User: How can a nanobody grip a surface where aromatic rings and exposed backbone lie among charged side chains? The target is bacterial cold shock protein 1.

Target sequence: MPNGIVLWFNTEKGYGFIKAKDGSEIFVRENAITSAGLRTLNEGQKVIFDIEMDKDPRGPSASNVVVQ

Starting nanobody: EVQLVESGGGVVQPGGSLRLSCAASGFTFSSHAMYWYRQAAGIERELIASISPGGIARYVDSVKGRFTISRDNSENTMYLQMNSLRAEDTGLYYCARDILTSPDNAPPSGGPDYYWGQGTLVTVSS

Backbone model:
Amino acid sequence: MPNGIVLWFNTEKGYGFIKAKDGSEIFVRENAITSAGLRTLNEGQKVIFDIEMDKDPRGPSASNVVVQ
Amino acid sequence: EVQLVESGGGVVQPGGSLRLSCAASGFTFSSHAMYWYRQAAGIERELIASISPGGIARYVDSVKGRFTISRDNSENTMYLQMNSLRAEDTGLYYCARDILTSPDNAPPSGGPDYYWGQGTLVTVSS
């Protein structure tokens, strides 16, 4: 499973980016967060997630994001 | 100034092969994920492949097993080897570089954006 660290997340806009361990910056929307009770992410959080190539027209995106 | 220049497009018969190149300048190539998109007439651009700074390649299902993305950091060039080409692969092929950073305290309008090349045309026809 891909893992990474949250670069930033804007709670009001509902999106942010994760720095994956392979160096990629991966777009994440709030609806991709599956950790129970969470609707947002914070800079520096360690996460695991899937990378979807065709779920968002703006490019690769994270799904099934779980805060560790 | 970031510049991306695609080349290698052309006319090819179904089942044929082409190798596209994306020459990059104006930035530290090895530090950025790179992408190939394509656009058929009347359709929005679609992502087809990505390659991480560390060399991890990813593909959409429609091209898996037929296309190979690669990069040569010493030449500041990304490639797309396209094999077993089909009529539905016809389109304008763009390389793209990610735009890093939209800080939390001043986010721009939503979502990622990219620097784009001008495109190279691939036509697959009998």
């Amino acid at each position: 499973m891909p893992n990474g660290i949250v670069l930033w997340f804007n709670t009001e806009k509902g999106y942010g980016f994760i720095k994956a361990k392979d160096g990629s910056e991966i777009f994440v929307r709030e609806n991709a967060i599956t950790s129970a009770g969470l609707r947002t992410l914070n800079e520096g959080q360690k996460v695991i997630f899937d990378i979807e190539m065709d779920k968002d027209p703006r490019g690769p995106s994270a799904s099934n994001v779980v805060v560790q | 100034e970031v510049q991306l220049v695609e080349s290698g497009g052309g006319v090819v018969q179904p089942g044929g092969s082409l190798r596209l190149s994306c020459a990059a300048s104006g930035f530290t190539f090895s530090s950025h994920a790179m992408y190939w998109y394509r656009q058929a007439a009347g359709i929005e651009r679609e992502l087809i492949a990505s390659i991480s700074p560390g060399g991890i390649a990813r593909y959409v299902d429609s091209v898996k097993g037929r296309f190979t993305i690669s990069r040569d950091n010493s030449e500041n060039t990304m490639y797309l080897q396209m094999n077993s080409l089909r009529a539905e692969d016809t389109g304008l092929y763009y390389c793209a570089r990610d735009i890093l950073t939209s800080p939390d305290n001043a986010p721009p309008s939503g979502g990622p954006d990219y620097y784009w090349g001008q495109g190279t045309l691939v036509t697959v026809s009998s």

Model: It has to cover the greasy patches while leaving polar groups either a partner or access to water. None of these binders has been made or assayed, so every structure and outcome is a prediction. Numbering runs sequentially along each chain rather than by an antibody scheme, and the parent is the best design so far.

User: The first candidate changes binder Ser50 to Glu in CDR2 and Tyr114 to His in CDR3. The serine grazes target Met53, while the tyrosine lies against target Arg58 and hydrogen-bonds to its backbone. True or false: binding changes very little.

Model: True, as predicted, so the parent stays. Glu50 hydrogen-bonds to target Ser24, His114 keeps both of the tyrosine's interactions, and CDR3 gains contacts with target Asn10, Lys13 and Phe17. Why these additions bring no benefit is unclear.

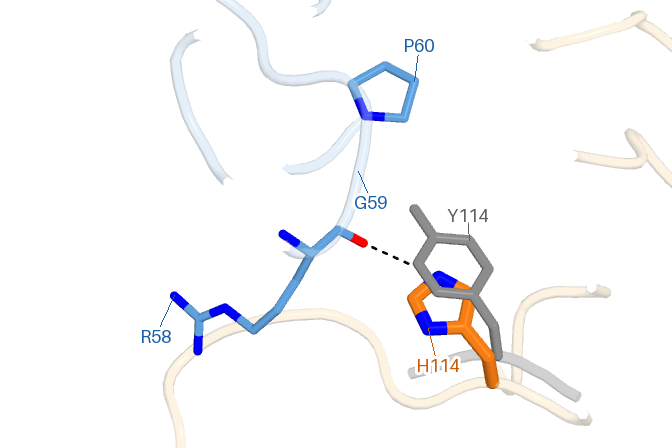
Tyr114 to His beside target Arg58, Gly59 and Pro60, with the old side chain gray, the new one orange and target residues blue. The close-ups each come from a single predicted structure, whose polar contacts are dashed; a bond that most other predictions lack is treated as absent in the text.

User: Suppose Pro53 to Thr is introduced in CDR2, where the proline rests on target Gly23. What happens to binding?

Model: It is predicted to weaken. No reliable bound arrangement emerges, so I can only infer that the rigid proline helps shape this loop.

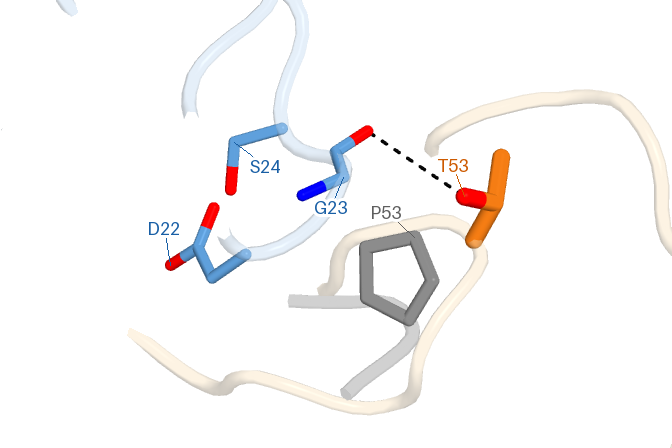
Pro53 to Thr near target Asp22, Gly23 and Ser24.

User: The binder's own Arg58, in CDR2, lies against target Ile51 and Met53. Tighter or looser after Arg58 to Phe?

Model: Much looser, by prediction, with no dependable pose. Phenylalanine is hydrophobic like those neighbors, but it may lack the reach, flexibility or charge needed here.

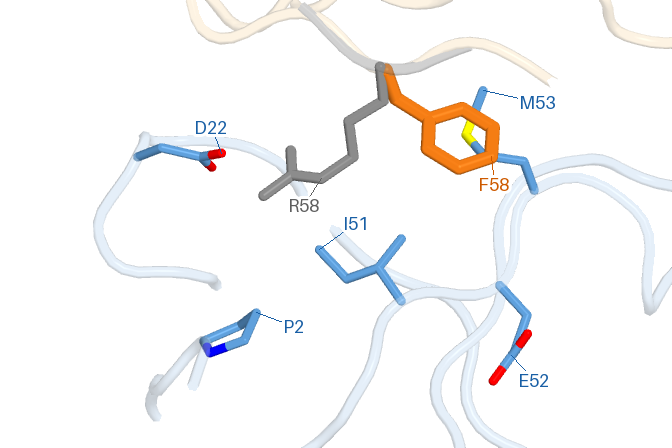
Binder Arg58 to Phe, overlaid on the parent's pose, near target Asp22, Ile51 and Met53.

User: Binder Tyr35, in CDR1, sits against target Pro60. Assuming the Tyr35 to Arg candidate is built, does it beat the parent?

Model: Probably not; it is predicted to fall far short, and its placement is uncertain. Aromatic faces pair well with proline rings, and a flexible, charged chain may be a poor replacement.

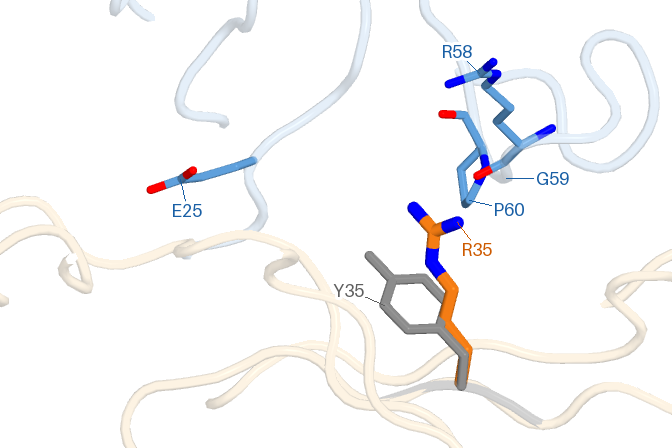
Tyr35 to Arg, overlaid on the parent's pose, near target Glu25, Arg58 and Pro60.

User: Is binder Arg58 to Ser, at that contact with target Ile51 and Met53, worse than the parent?

Model: Yes, far worse in the prediction, again without a trustworthy pose. Neither a large ring nor a small polar group replaces arginine, which suggests that its long, charged chain matters.

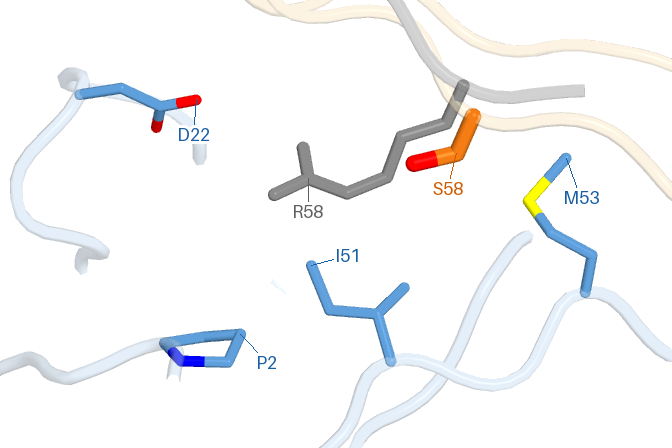
Binder Arg58 to Ser near target Asp22, Ile51 and Met53.

User: Binder Asp98, in CDR3, has no consistent contact with the target. True or false: Asp98 to Tyr changes binding very little.

Model: False; predicted binding improves, and this becomes the parent. Tyr98 settles against target Phe17 and Glu25. Binder Ala33, Leu100 and Pro103 also gain contacts with target Ser24, Phe17 and Asn10, respectively. The ring probably helps by covering aromatic surface while removing a negative charge near a glutamate.

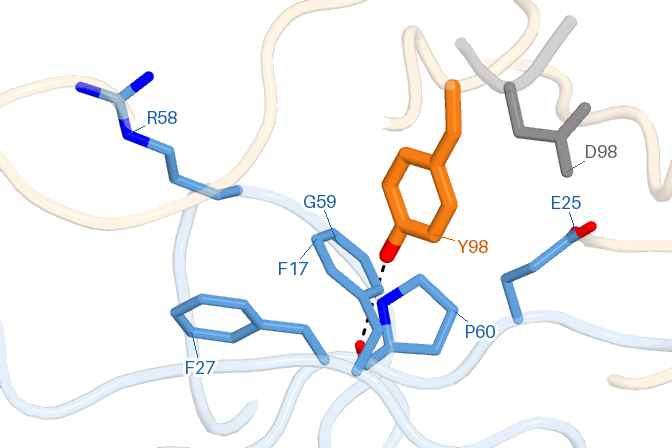
Asp98 to Tyr near target Phe17, Glu25, Phe27 and Arg58.

User: Suppose Thr101 to Val and Pro103 to Arg enter CDR3 together. The threonine's backbone hydrogen-bonds to target Trp8; the proline touches that tryptophan and bonds through its backbone to target Asn10. What happens?

Model: Binding is expected to improve, and both substitutions carry forward. The backbone bonds persist, Arg103 stretches across target Trp8, Phe9 and Asn10, and binder framework Tyr37 gains a hydrogen bond to the backbone of target Gly59. The broader coverage may explain the gain, though this candidate cannot separate the two substitutions.

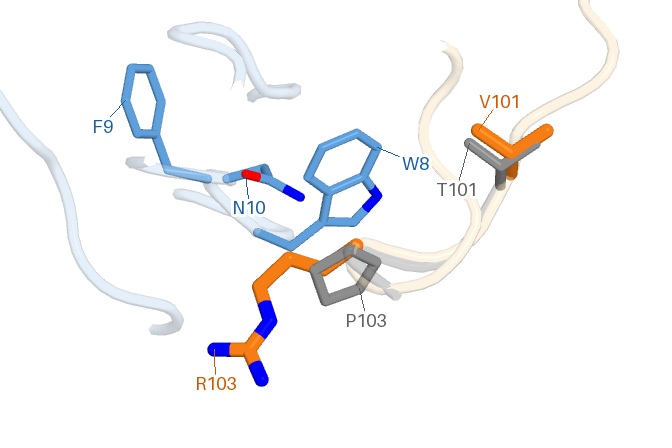
Pro103 to Arg and Thr101 to Val beside target Trp8, Phe9 and Asn10.

User: In CDR3, Ser109 only brushes target Arg58, while Tyr114 leans on it and bonds to its backbone. Tighter or looser after Ser109 to Asp with Tyr114 to Phe?

Model: Tighter, as modelled, making this the parent. Asp109's backbone bonds to target Arg58, and Phe114 keeps the packing without the hydrogen bond. Binder Tyr98 now bonds to that arginine's backbone, and binder Tyr37 to the backbone of target Pro57. Binder Leu100 replaces Tyr98 against target Glu25. Rearranged hydrogen bonding may be the benefit, but neither substitution can take sole credit.

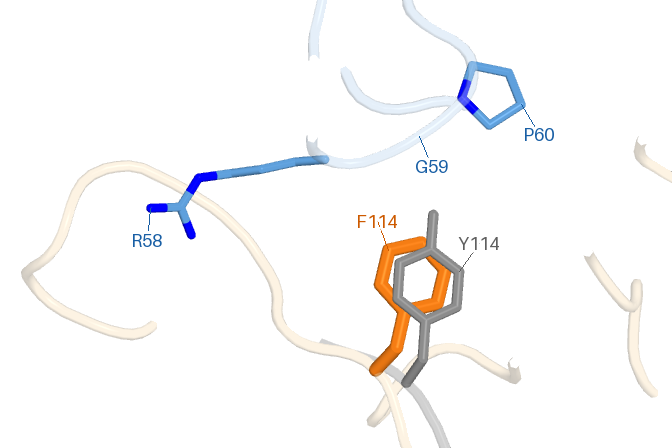
Tyr114 to Phe beside target Arg58, Gly59 and Pro60.

User: Binder Arg103 now covers target Trp8, Phe9 and Asn10, with hydrogen bonds to the latter two. Assuming the reversal Arg103 to Pro is built, does it beat the parent?

Model: Probably not; it is computed to fall short. Proline retains only the packing on target Trp8 and the backbone bond to Asn10, supporting the idea that wider contact along this strand helps.

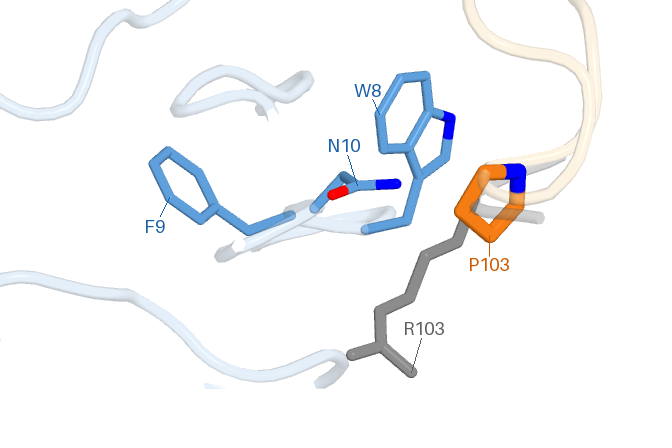
Arg103 to Pro beside target Trp8, Phe9 and Asn10.

User: Binder Tyr98 touches target Phe17 and bonds to the backbone of target Arg58, on which binder Phe114 rests. Is Tyr98 to Gln with Phe114 to Gln worse than the parent?

Model: Yes, predicted binding is worse. Gln98 and Gln114 bond to the backbones of target Glu25 and Arg58, respectively. However, binder Arg103 loses some packing, and binder Gly110 loses its bond to target Arg29. The new polar contacts apparently do not make up for two lost rings.

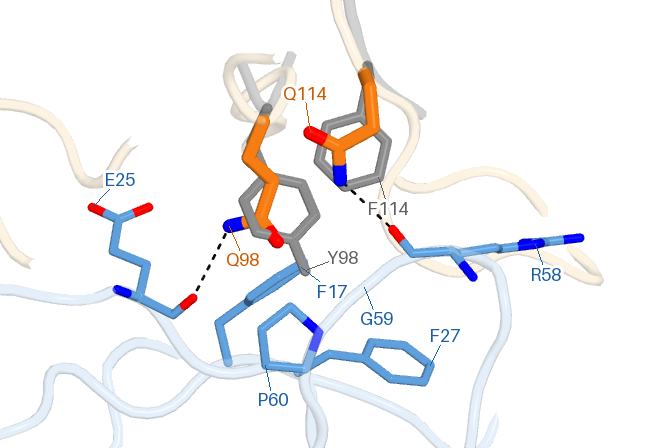
Tyr98 to Gln and Phe114 to Gln near target Phe17, Glu25 and Arg58.

User: Binder Ala33, in CDR1, touches target Ser24. True or false: Ala33 to Ser changes binding very little.

Model: True in the prediction, so alanine stays. Ser33 hydrogen-bonds to target Glu25, perhaps only repaying the cost of taking both groups away from water.

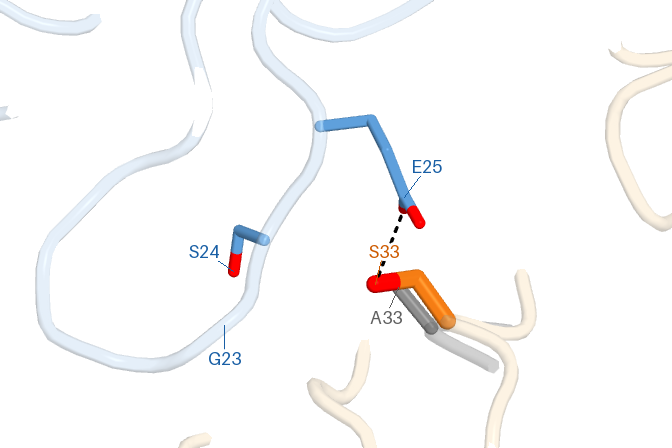
Ala33 to Ser near target Gly23, Ser24 and Glu25.

User: Suppose Tyr98 to Pro accompanies Arg103 to Pro, replacing the tyrosine at target Phe17 and Arg58 and the arginine along target Trp8, Phe9 and Asn10. What happens?

Model: Binding is expected to weaken greatly. Pro98 makes no lasting contact, and Pro103 touches only target Trp8. Binder Phe114 loses its packing, and binder Tyr37 trades its bonds to target Pro57 and Gly59 for the backbone of Arg58. The drop exceeds that from Arg103 to Pro alone, suggesting an added cost from losing the tyrosine or distorting the loop.

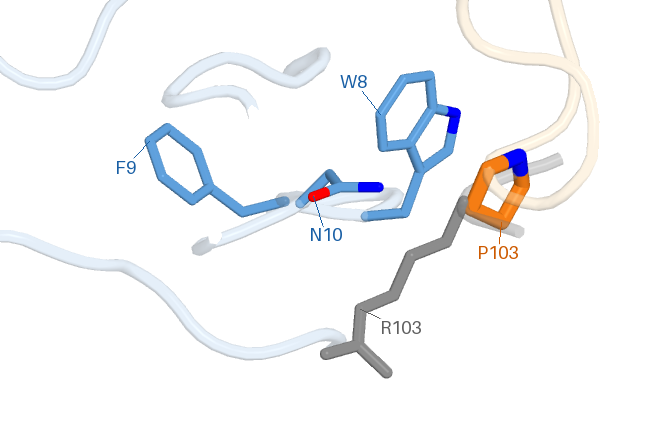
Arg103 to Pro in the paired substitution, beside target Trp8, Phe9 and Asn10.

User: Tighter or looser after Arg103 to Asn, along that same target strand?

Model: Neither, really, according to the prediction, and arginine stays. Asn103 touches target Trp8 and Asn10, keeps the backbone bond and adds a side-chain bond to Asn10. That may offset losing target Phe9, so positive charge seems unnecessary here.

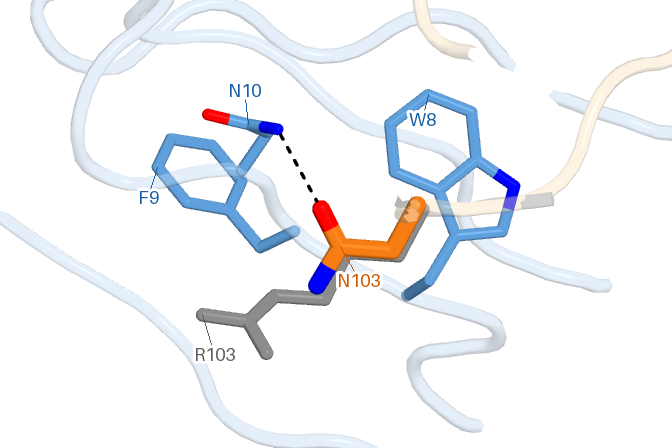
Arg103 to Asn beside target Trp8, Phe9 and Asn10.

User: Binder Ser50 makes only glancing contact with target Met53 and Pro60. Assuming Ser50 to Trp is built, does it beat the parent?

Model: Probably not; modelled binding is far weaker. Trp50 presses against target Ser24, Met53 and Pro60, but binder Tyr37 loses its bonds to the target backbone, and binder Arg58 loses a salt bridge to target Asp22. Since glutamate is tolerated in an earlier paired substitution, the likely problem is the bulky ring displacing its neighbors.

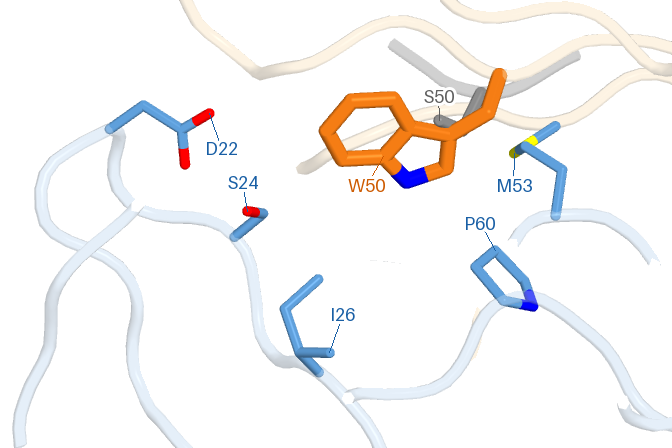
Ser50 to Trp near target Asp22, Ser24, Met53 and Pro60.

User: Binder Tyr35 rests on target Pro60, and Ser102 in CDR3 skims target Trp8. Is Tyr35 to Val with Ser102 to Ile worse than the parent?

Model: Yes, far worse by prediction, with no reliable pose to inspect. Losing the tyrosine is a plausible cause, given Tyr35 to Arg, but the isoleucine could also contribute.

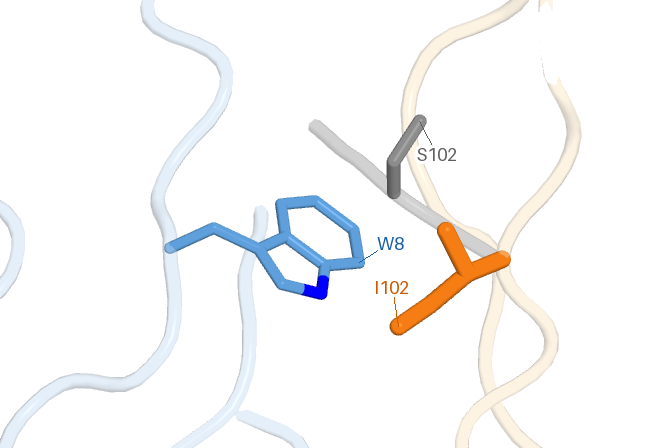
Ser102 to Ile beside target Trp8.

User: Binder Asp109 bonds through its backbone to target Arg58. True or false: Asp109 to Asn changes binding very little.

Model: True, as computed, and aspartate stays. Asn109 makes the same backbone bond, which suggests that the negative charge contributes little.

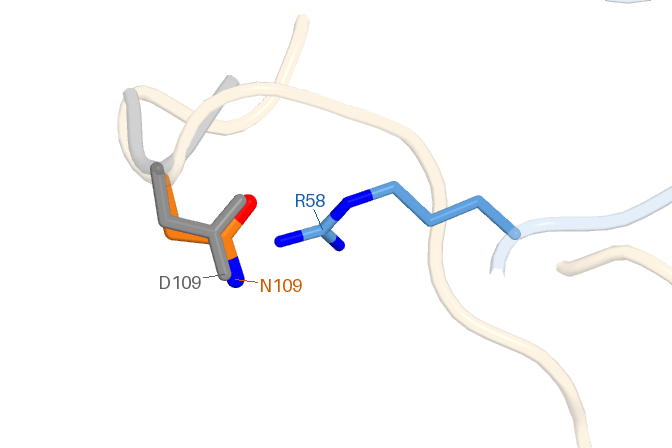
Asp109 to Asn beside target Arg58.

User: Suppose Tyr98 to Glu is introduced, replacing the side chain that meets target Phe17 and the backbone of target Arg58. What happens?

Model: Predicted binding weakens sharply. Glu98 bonds to the backbone of target Glu25 but brings the two negative charges close. Binder Tyr37 shifts its bonding to target Arg58, and binder Arg103 loses its packing on target Phe9. Repulsion probably compounds the loss of the ring, as the candidate with neutral glutamine here suffers less.

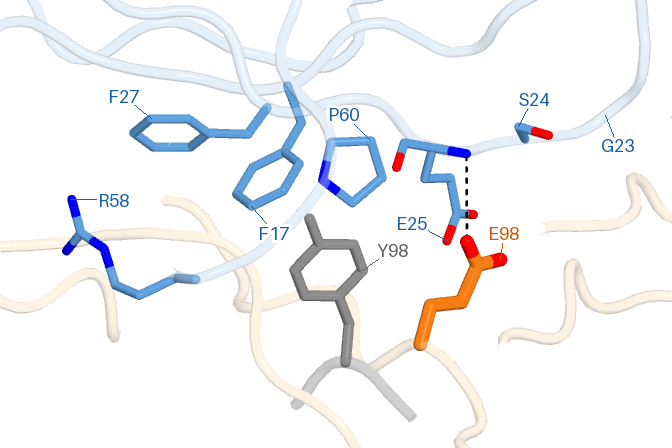
Tyr98 to Glu near target Phe17, Glu25 and Arg58.

User: Which design comes out best?

Model: The one combining Asp98 to Tyr, Thr101 to Val, Pro103 to Arg, Ser109 to Asp and Tyr114 to Phe. It is predicted to bind far better than the start, with a confidently modelled interface.

Final sequence: EVQLVESGGGVVQPGGSLRLSCAASGFTFSSHAMYWYRQAAGIERELIASISPGGIARYVDSVKGRFTISRDNSENTMYLQMNSLRAEDTGLYYCARYILVSRDNAPPDGGPDFYWGQGTLVTVSS

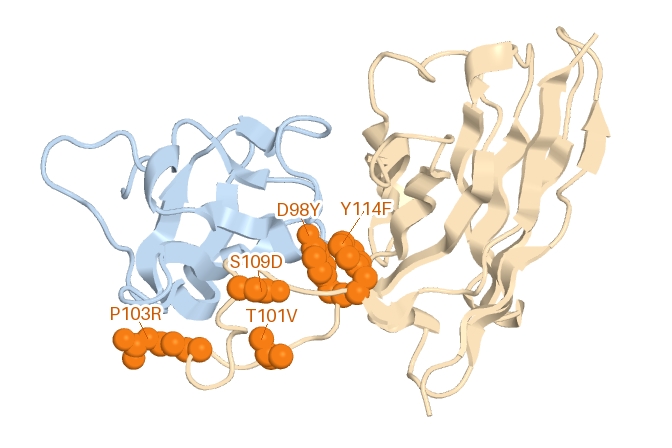
The final complex, with the target pale blue, the binder pale orange and side chains that differ from the start as orange spheres.

User: What does this target want from a binder?

Model: The predictions favor tyrosine at binder position 98, where it covers target Phe17 and bonds to the backbone of target Arg58. At binder position 103, they favor arginine or asparagine, which can both pack and hydrogen-bond along the target strand from Trp8 to Asn10. Binder Pro112 and Phe114 lie against target Arg58, while CDR3 backbone groups supply further hydrogen bonds, with aspartate or asparagine serving equally at 109.

Outside CDR3, they favor keeping the binder's aromatic Tyr35 on target Pro60, its rigid Pro53 on target Gly23, and its long, positive Arg58 across target Ile51, Met53 and Asp22. Binder Tyr37 appears to add support through the target's loop backbone.

They disfavor negative charge at binder position 98, proline at 103 and probably 98, and a bulky ring at 50. An added contact is no guarantee of better predicted binding, especially when it displaces existing ones.